The surface to be covered is a helical stretch lined with alternating acids, lysines and a few nonpolar side chains, together with the neighboring strand and the loop between them. It belongs to the Nmd3 N-terminal domain-containing protein from Archaeoglobus, and the sequence used here may be only one domain of it. The binder is a nanobody. Structures and outcomes alike are computed, not measured: each effect is read by comparing how a structure prediction model scores the interface before and after a change. Whether any candidate truly binds is unknown.

Target sequence: MKANSVKHPAIIQLRGEVGDRVEEVLKIVEKTCSDFEVENDDGVNIYVSDVNEARKVISKIKRVARVSVKMSTKYAGLRRGRVRTLFVYCVRFGYDN
Starting nanobody: QVQLVESGGGLVQAGGSLRLSCAASGRTFLIIVMGWFRQAPGKERESVAAIRLLIGTTHYADSVKGRFTISRDNSKNTVYLQMNSLKPEDTAVYYCAAKNSNSISDPDDYDYWGQGTQVTVSS

Folding the sequences together gives this model.
């Protein structure tokens, strides 16, 4: 039986001068997140099943790379009277942004 | 788009060994898990082994534990299945598969598949 929770309520977007850091970030995600999926659709998007795990990933990225992070939320629809929210963390790599 | 190409199949006597290879090409950074599946005539495809490419964690079906080893090369674009102590019941078409998520689940969850390579173990 599938769980009735939102599968991936958090998205980590990798943007800017990511380069070889994609693999480094994915290793952080693998060690931190219990369930994730990767997509490349005009940039690397990482869908994470737990928002707290996503925030931990962001913290770990900041320790190893110079990034700027912008968080936004998106309305992801209504299910049984509850608003579903998608948390989007845009992580931009570079010398200073 | 990821493409997978298997190699290394063939005919071998029981007790023998074979090493299968699976080379990935295309957008290989999307691959999080690679695995080997097999399908004998008239049977459903079954999981054999899987590896989490970035961290190296491996998983095996009970029927092959201790006999088969999945591994990866340094580039993480190629995985291998070392098959030792082969038995006639290991006879099947072996498929390489890959997915962009970290779950180790049934064949229906894998996004990319190779064409398969035949392994025949004679008694």
């Amino acid at each position: 039986m599938k769980a009735n929770s939102v599968k991936h309520p958090a998205i980590i977007q990798l943007r800017g001068e990511v380069g070889d850091r994609v693999e480094e970030v994915l290793k952080i995600v693998e060690k931190t997140c219990s369930d994730f999926e990767v997509e490349n659709d005009d940039g690397v998007n990482i869908y994470v099943s737990d928002v707290n795990e996503a925030r931990k990933v962001i913290s770990k990225i900041k320790r190893v790379a110079r990034v700027s992070v912008k968080m936004s939320t998106k309305y992801a629809g209504l299910r049984r009277g509850r608003v579903r929210t998608l948390f989007v963390y845009c992580v931009r790599f570079g010398y200073d942004n | 788009q990821v493409q997978l190409v298997e190699s290394g199949g063939g005919l071998v006597q029981a007790g023998g060994s074979l090493r299968l290879s699976c080379a990935a090409s295309g957008r290989t950074f999307l691959i999080i898990v690679m695995g080997w599946f097999r399908q004998a005539p008239g049977k459903e495809r079954e999981s054999v082994a899987a590896i989490r490419l970035l961290i190296g964690t491996t998983h095996y079906a009970d029927s092959v534990k201790g006999r088969f080893t999945i591994s990866r090369d340094n580039s993480k674009n190629t995985v291998y299945l070392q098959m030792n102590s082969l038995k006639p019941e290991d006879t099947a078409v072996y498929y390489c598969a890959a997915k962009n998520s970290n779950s180790i689940s049934d064949p229906d969850d894998y996004d990319y598949w190779g064409q398969g390579t035949q392994v025949t173990v004679s008694s």

Numbering runs sequentially along each chain, so nanobody positions do not follow an antibody scheme. All mutations are in the nanobody.

On the target, the helical residues are V22, E23, L26, K27, E30 and K31; C33, S34 and D35 lie in the loop, and F36, E37, V38, N40 and V44 in strands. In the starting model, CDR1 and CDR3 of the nanobody lie along the strand residues, while CDR2 faces the helix. The nanobody's R52 forms a salt bridge with the target's E30, and its framework K76 forms another with E23.

## Trial 1: I32→L

The first mutation is in CDR1, where the nanobody's I32 rests against the target's F36 and V38, a small nonpolar patch. Leucine has the same atoms in a different branching pattern.

Upon I32→L, the complex with the target is predicted to form less readily. The working design stays as it was. L32 still meets F36 and V38, and the nanobody's F29 even picks up the target's V22. The contacts therefore do not explain the drop; a poorer fit of the differently branched side chain is one possibility.

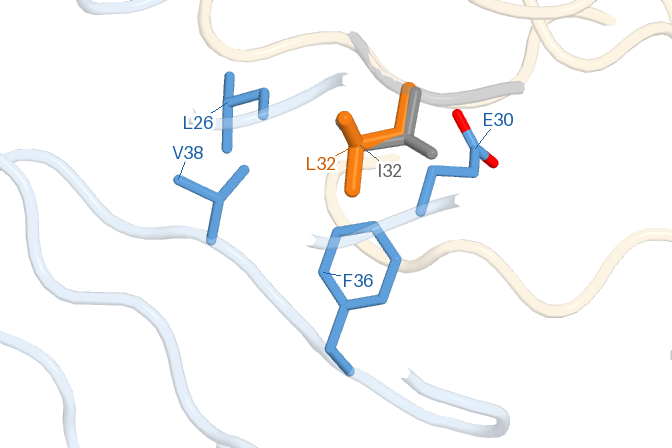
Close-up of I32→L near the target's F36 and V38, with the old side chain gray, the new one orange and the target's residues blue. These views use one predicted model apiece and draw its polar contacts as dashes; a bond that most other predictions lack is treated as absent in the text.

## Trial 2: I55→F/S101→H

Two loops change together. In CDR2, I55 lies against the target's E30. In CDR3, S101 sits against the target's E37, with the acidic D35 nearby.

Under I55→F/S101→H, the interface with the target is predicted to become stronger. The pair enters the working design. F55 now spans the target's K27, E30 and K31, while H101 hydrogen-bonds to D35 and keeps its contact with E37. The likely reason is that larger side chains reach more of the target, but this trial cannot divide the gain between them.

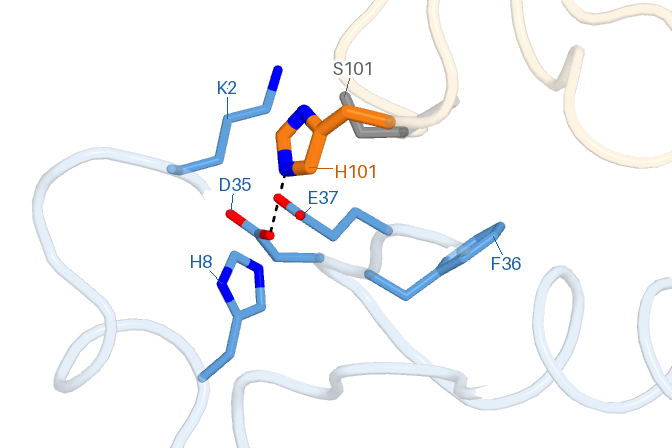
Close-up of S101→H near the target's D35 and E37.

## Trial 3: R27→T/L30→Q/N100→L

This candidate changes two CDR1 residues and one in CDR3. R27 makes only a marginal contact with the target's N40. L30 lies against V38 and E39. N100 hydrogen-bonds to V38 through both its backbone and its side chain.

The R27→T/L30→Q/N100→L variant looks, in the prediction, like a far worse binder than the working design, which is kept unchanged. The model no longer places the nanobody reliably, so there are no new contacts to interpret. Putting polar glutamine where leucine met V38 may contribute, though the three mutations cannot be separated.

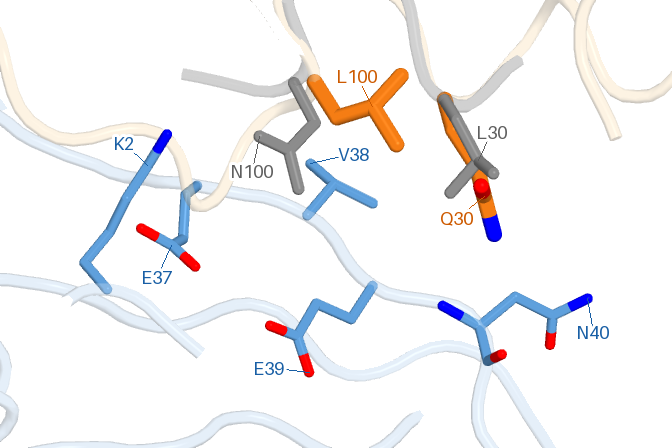
Close-up of N100→L and L30→Q near the target's V38, E39 and N40, with the variant laid onto the earlier design's pose.

## Trial 4: L54→Y

L54, in CDR2, nestles against the target's L26, K27 and E30, next to the newly placed F55. Tyrosine brings a ring and a hydroxyl group.

Upon L54→Y, the complex with the target is expected to form less readily, and the mutation is dropped. Y54 touches the same three target residues, and R52 and N100 gain contacts with E30 and E37, but F55 loses K27. The bulkier ring may be crowding its neighbor.

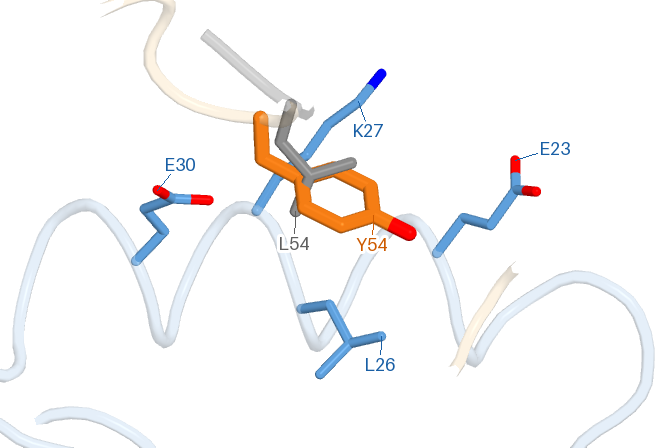
Close-up of L54→Y near the target's L26, K27 and E30.

## Trial 5: N100→Y/H101→L

Both mutations fall in CDR3. N100 holds the target's V38 through its backbone and side-chain hydrogen bonds; H101 hydrogen-bonds to D35 and rests against E37.

Under N100→Y/H101→L, the interface with the target is predicted to become far weaker. The working design does not change. The predicted placement becomes unreliable, leaving no trustworthy new contacts. Leucine cannot hydrogen-bond to D35 through its side chain, which may matter, but the share due to N100→Y is unknown.

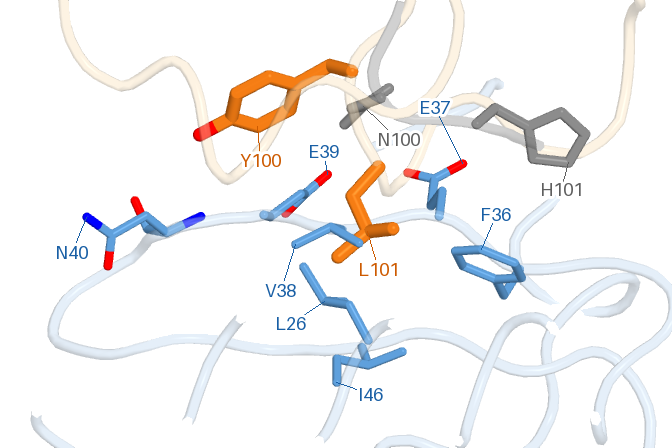
Close-up of H101→L and N100→Y near the target's E37 and V38, with the variant laid onto the earlier design's pose.

## Trial 6: L30→R/N102→V

In CDR1, L30 lies against the target's V38 and E39. In CDR3, N102 is densely connected: its side chain hydrogen-bonds to the backbones of S34 and F36, its own backbone bonds to that of F36, and it also lies against D35.

The L30→R/N102→V variant looks, by computation, like a far worse binder than the working design, and neither mutation is retained. Again the model finds no dependable placement. Valine's side chain cannot form the hydrogen bonds that asparagine made, a plausible cause, although L30→R may be just as harmful.

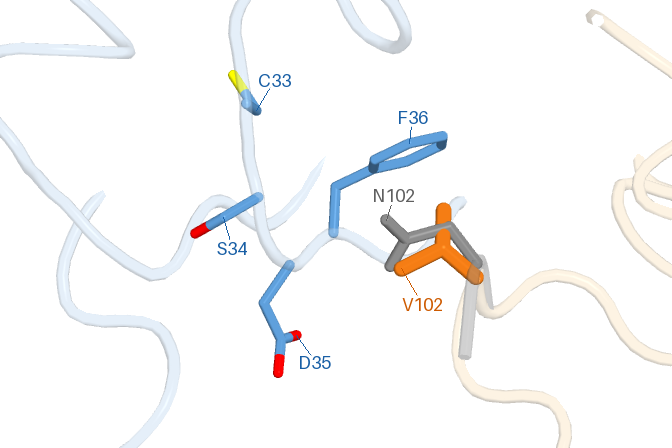
Close-up of N102→V near the target's S34, D35 and F36, with the variant laid onto the earlier design's pose.

## Trial 7: N100→F

N100 in CDR3 is now changed alone. It pairs with the backbone of the target's V38, adds a side-chain hydrogen bond to that backbone, and lies against the valine. Phenylalanine can keep the backbone pairing but not the side-chain bond.

Upon N100→F, the complex with the target is predicted to form more readily, and F100 joins the working design. The backbone pairing with V38 survives. Elsewhere, L30 regains N40 and F29 loses V44. These shifts do not clearly account for the gain; a large nonpolar side chain beside V38 may suit this spot better than a polar one.

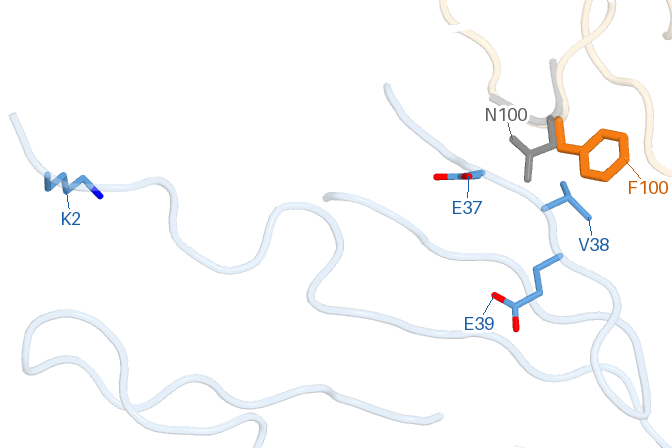
Close-up of N100→F near the target's E37, V38 and E39.

## Trial 8: L54→F

CDR2 is revisited at L54, which still lies against the target's L26, K27 and E30. Phenylalanine is aromatic like tyrosine but has no hydroxyl group.

Under L54→F, the interface with the target is modelled to become far weaker. Leucine stays. F54 keeps L26 and K27, gains E23 and loses E30. Since the count of neighbors hardly changes, the trouble is more likely fit: an aromatic ring may simply be too large here.

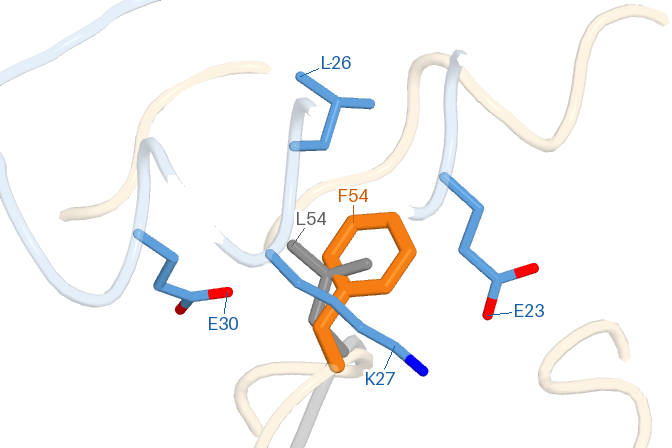
Close-up of L54→F near the target's E23, L26, K27 and E30.

## Trial 9: F55→I

This mutation restores the original CDR2 isoleucine while leaving H101 in place. F55 spans the target's K27, E30 and K31.

The F55→I variant looks, in the prediction, like a worse binder than the working design, so F55 remains. I55 reaches only E30. The smaller side chain probably covers too little of the helix, leaving both lysines without their partner. This trial also supports a contribution from F55 itself to the earlier paired change.

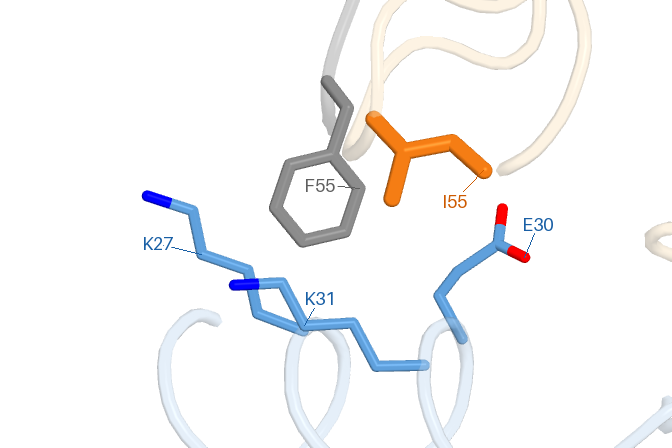
Close-up of F55→I near the target's K27, E30 and K31.

## Trial 10: I32→L/I104→L

The CDR1 change I32→L returns, now with a second isoleucine-to-leucine swap in CDR3. I32 meets the target's F36 and V38; I104 has no steady target contact.

Upon I32→L/I104→L, the complex with the target is predicted to form about as readily as before, and the working design is left alone. L32 keeps both nonpolar neighbors, and L104 still touches nothing on the target. The salt bridge between K76 and the target's E23 disappears, apparently at little cost, perhaps because it adds little to the whole.

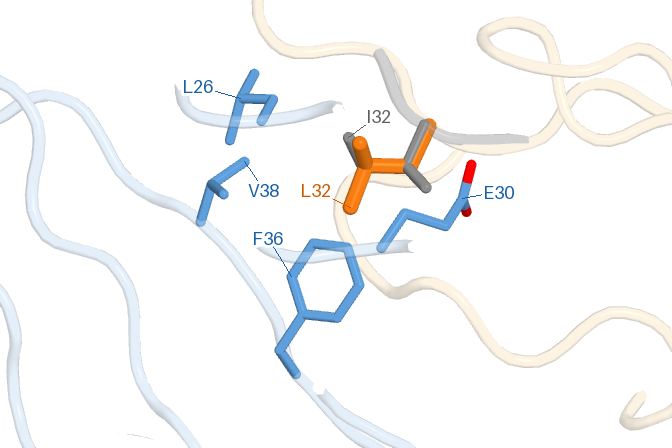
Close-up of I32→L near the target's F36 and V38.

## Trial 11: R27→D/N102→T

R27 in CDR1 has a marginal contact with the target's N40, and here its charge is reversed. In CDR3, N102 holds the loop and strand through hydrogen bonds to S34 and F36 and contact with D35.

Under R27→D/N102→T, the interface with the target is expected to become far weaker; both original residues stay. No reliable placement emerges. Threonine is smaller than asparagine and lacks its amide, so it may not replace those hydrogen bonds, but the effect of R27→D is not isolated.

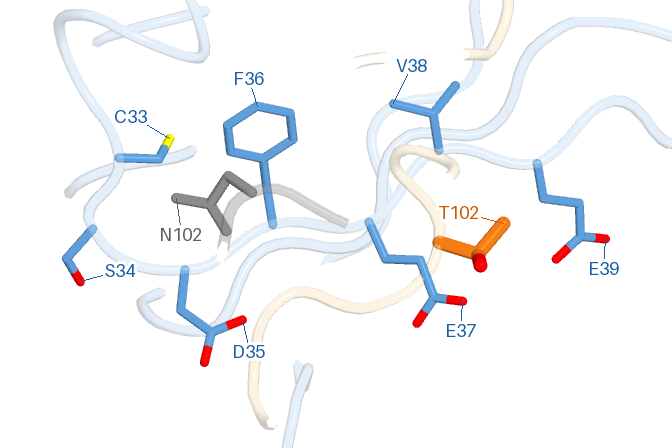
Close-up of N102→T near the target's S34, D35 and F36, with the variant laid onto the earlier design's pose.

## Trial 12: L30→F

L30 in CDR1 lies against the target's N40, close to V38. Phenylalanine keeps the position nonpolar but makes it larger.

The L30→F variant looks, by computation, like a far worse binder than the working design, and leucine is kept. F30 actually touches more of the target: V22, V38, N40 and V44. More contacts do not mean a better interface here; the wider ring may fit only by crowding its surroundings.

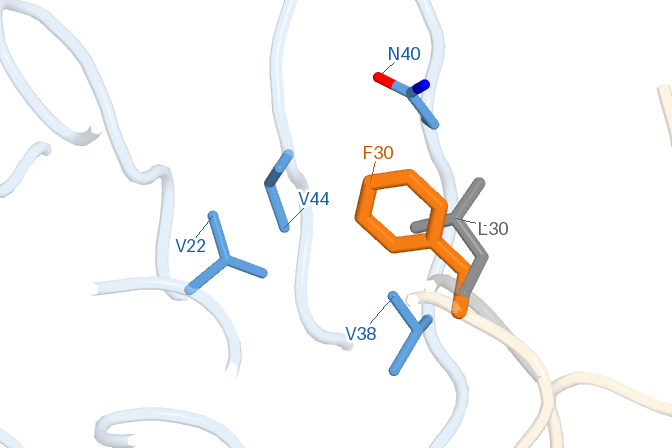
Close-up of L30→F near the target's V22, V38, N40 and V44.

## Trial 13: I32→L/I104→L/P107→Y

The two leucine swaps return with a third mutation, P107→Y, late in CDR3. I32 meets the target's F36 and V38, while I104 and P107 have no steady target contact.

Upon I32→L/I104→L/P107→Y, the complex with the target is predicted to form more readily, and all three mutations enter the working design. L32 keeps its neighbors, Y107 does not touch the target, and H101 gains contact with D35. K76 again loses E23, and the nanobody's D106 comes close to D35, a like-charge pairing that should not help. Because the leucine pair alone made little difference, P107→Y appears to supply the gain in their presence, perhaps by supporting the CDR3 loop from within.

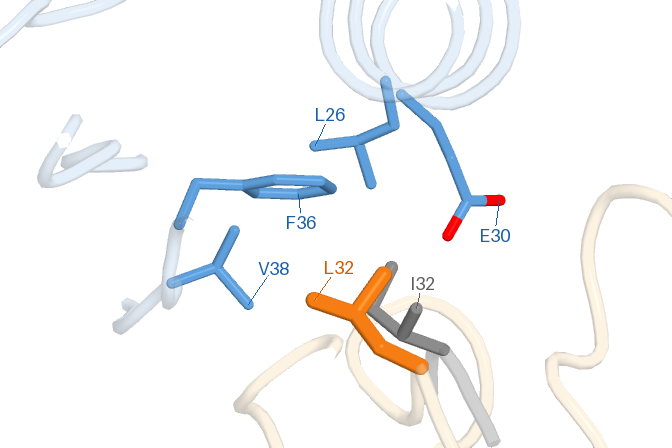
Close-up of I32→L, from the triple mutant, near the target's F36 and V38.

## Trial 14: R52→N/L54→T/F55→W

Three CDR2 residues change at once. R52 forms a salt bridge with the target's E30, L54 lies against L26, K27 and E30, and F55 covers K27, E30 and K31.

Under R52→N/L54→T/F55→W, the interface with the target is predicted to become far weaker, and the CDR2 residues stay as they were. The placement is no longer dependable. Uncharged asparagine cannot form the salt bridge to E30, which may be part of the loss; the individual effects, including that of tryptophan, remain unresolved.

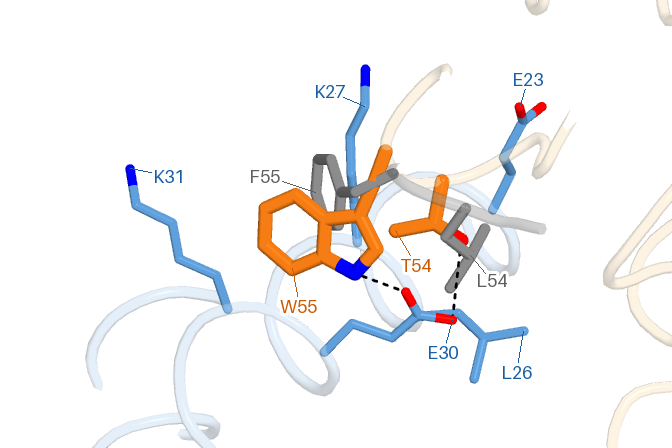
Close-up of F55→W and L54→T near the target's L26, K27, E30 and K31.

## Trial 15: V33→T

V33 is in CDR1 but has no steady target contact. Threonine is similar in size and more polar.

The V33→T variant looks, in the prediction, like a worse binder than the working design, so valine remains. T33 does not touch the target either. H101 gains F36 and the close approach of D106 to D35 is relieved, yet R52 loses its salt bridge with E30. That lost charge pairing is the likeliest visible reason, an indirect effect of the mutation.

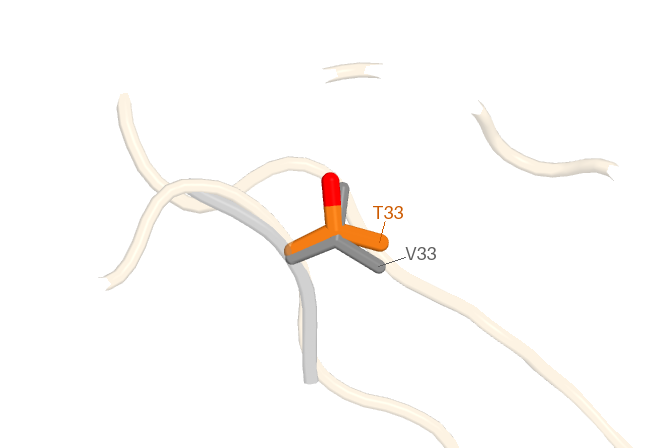
Close-up of V33→T, where no target residue is close enough to be drawn.

## Trial 16: F29→S

F29 in CDR1 rests against the target's V22. Serine is much smaller and polar.

Upon F29→S, the complex with the target is predicted to form about as readily, and F29 is kept. S29 has only a glancing contact with L26, and R27 loses its hydrogen bond to the backbone of N40. The contact with V22 probably contributes little, since giving it up costs so little.

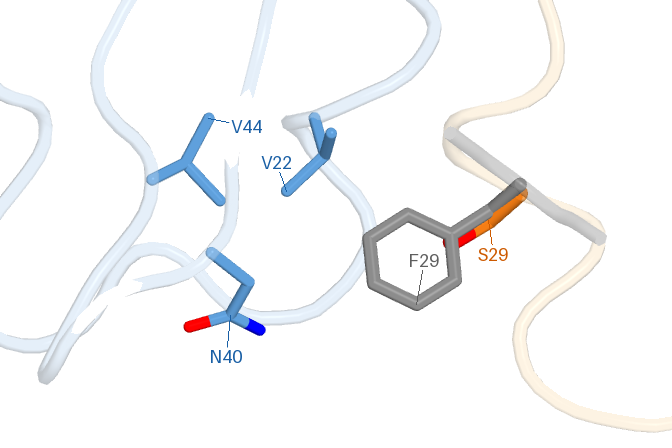
Close-up of F29→S near the target's V22, N40 and V44.

## The overall best

The best candidate is the working design as it stood after I32→L/I104→L/P107→Y. It also carries I55→F, S101→H and N100→F, and is predicted to bind far better than the starting nanobody.

Final nanobody: QVQLVESGGGLVQAGGSLRLSCAASGRTFLILVMGWFRQAPGKERESVAAIRLLFGTTHYADSVKGRFTISRDNSKNTVYLQMNSLKPEDTAVYYCAAKFHNSLSDYDDYDYWGQGTQVTVSS

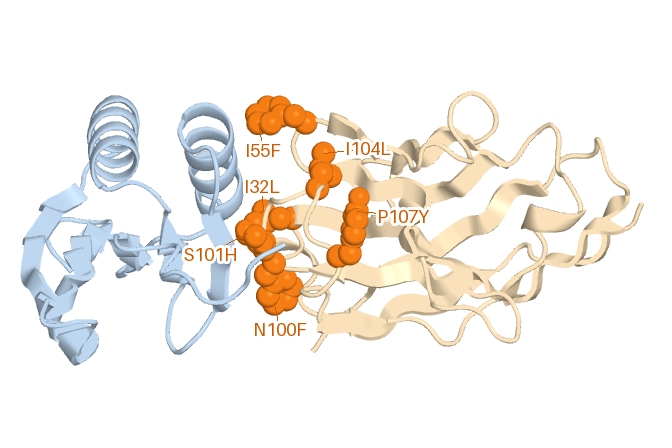
The whole final complex, with the target pale blue, the nanobody pale orange and the side chains that differ from the start shown as orange spheres.

## What this target wants from a binder

Along the target's helix, the predictions favor a leucine at 54, since both larger aromatics weaken the computed interface, and a broad phenylalanine at 55 to cover K27, E30 and K31. A positive charge at 52 suits E30, though its removal was tried only alongside other changes.

Along the strand, they favor a medium-sized nonpolar residue at 30: phenylalanine alone does much worse, and glutamine and arginine appear only in failed combinations. At 32, isoleucine and leucine both reach F36 and V38, with the better choice depending on the rest of the design. Phenylalanine suits 100, beside V38.

At the loop, asparagine at 102 looks valuable for its hydrogen bonds to S34 and F36, and histidine at 101 for its bond to D35, but neither is proven by a single mutation. Position 29 tolerates change. Positions 33 and 107 matter without touching the target, so the loops' own support deserves care. The predictions advise against oversized rings at 30 and 54, and basic chemistry advises against adding acids near D35.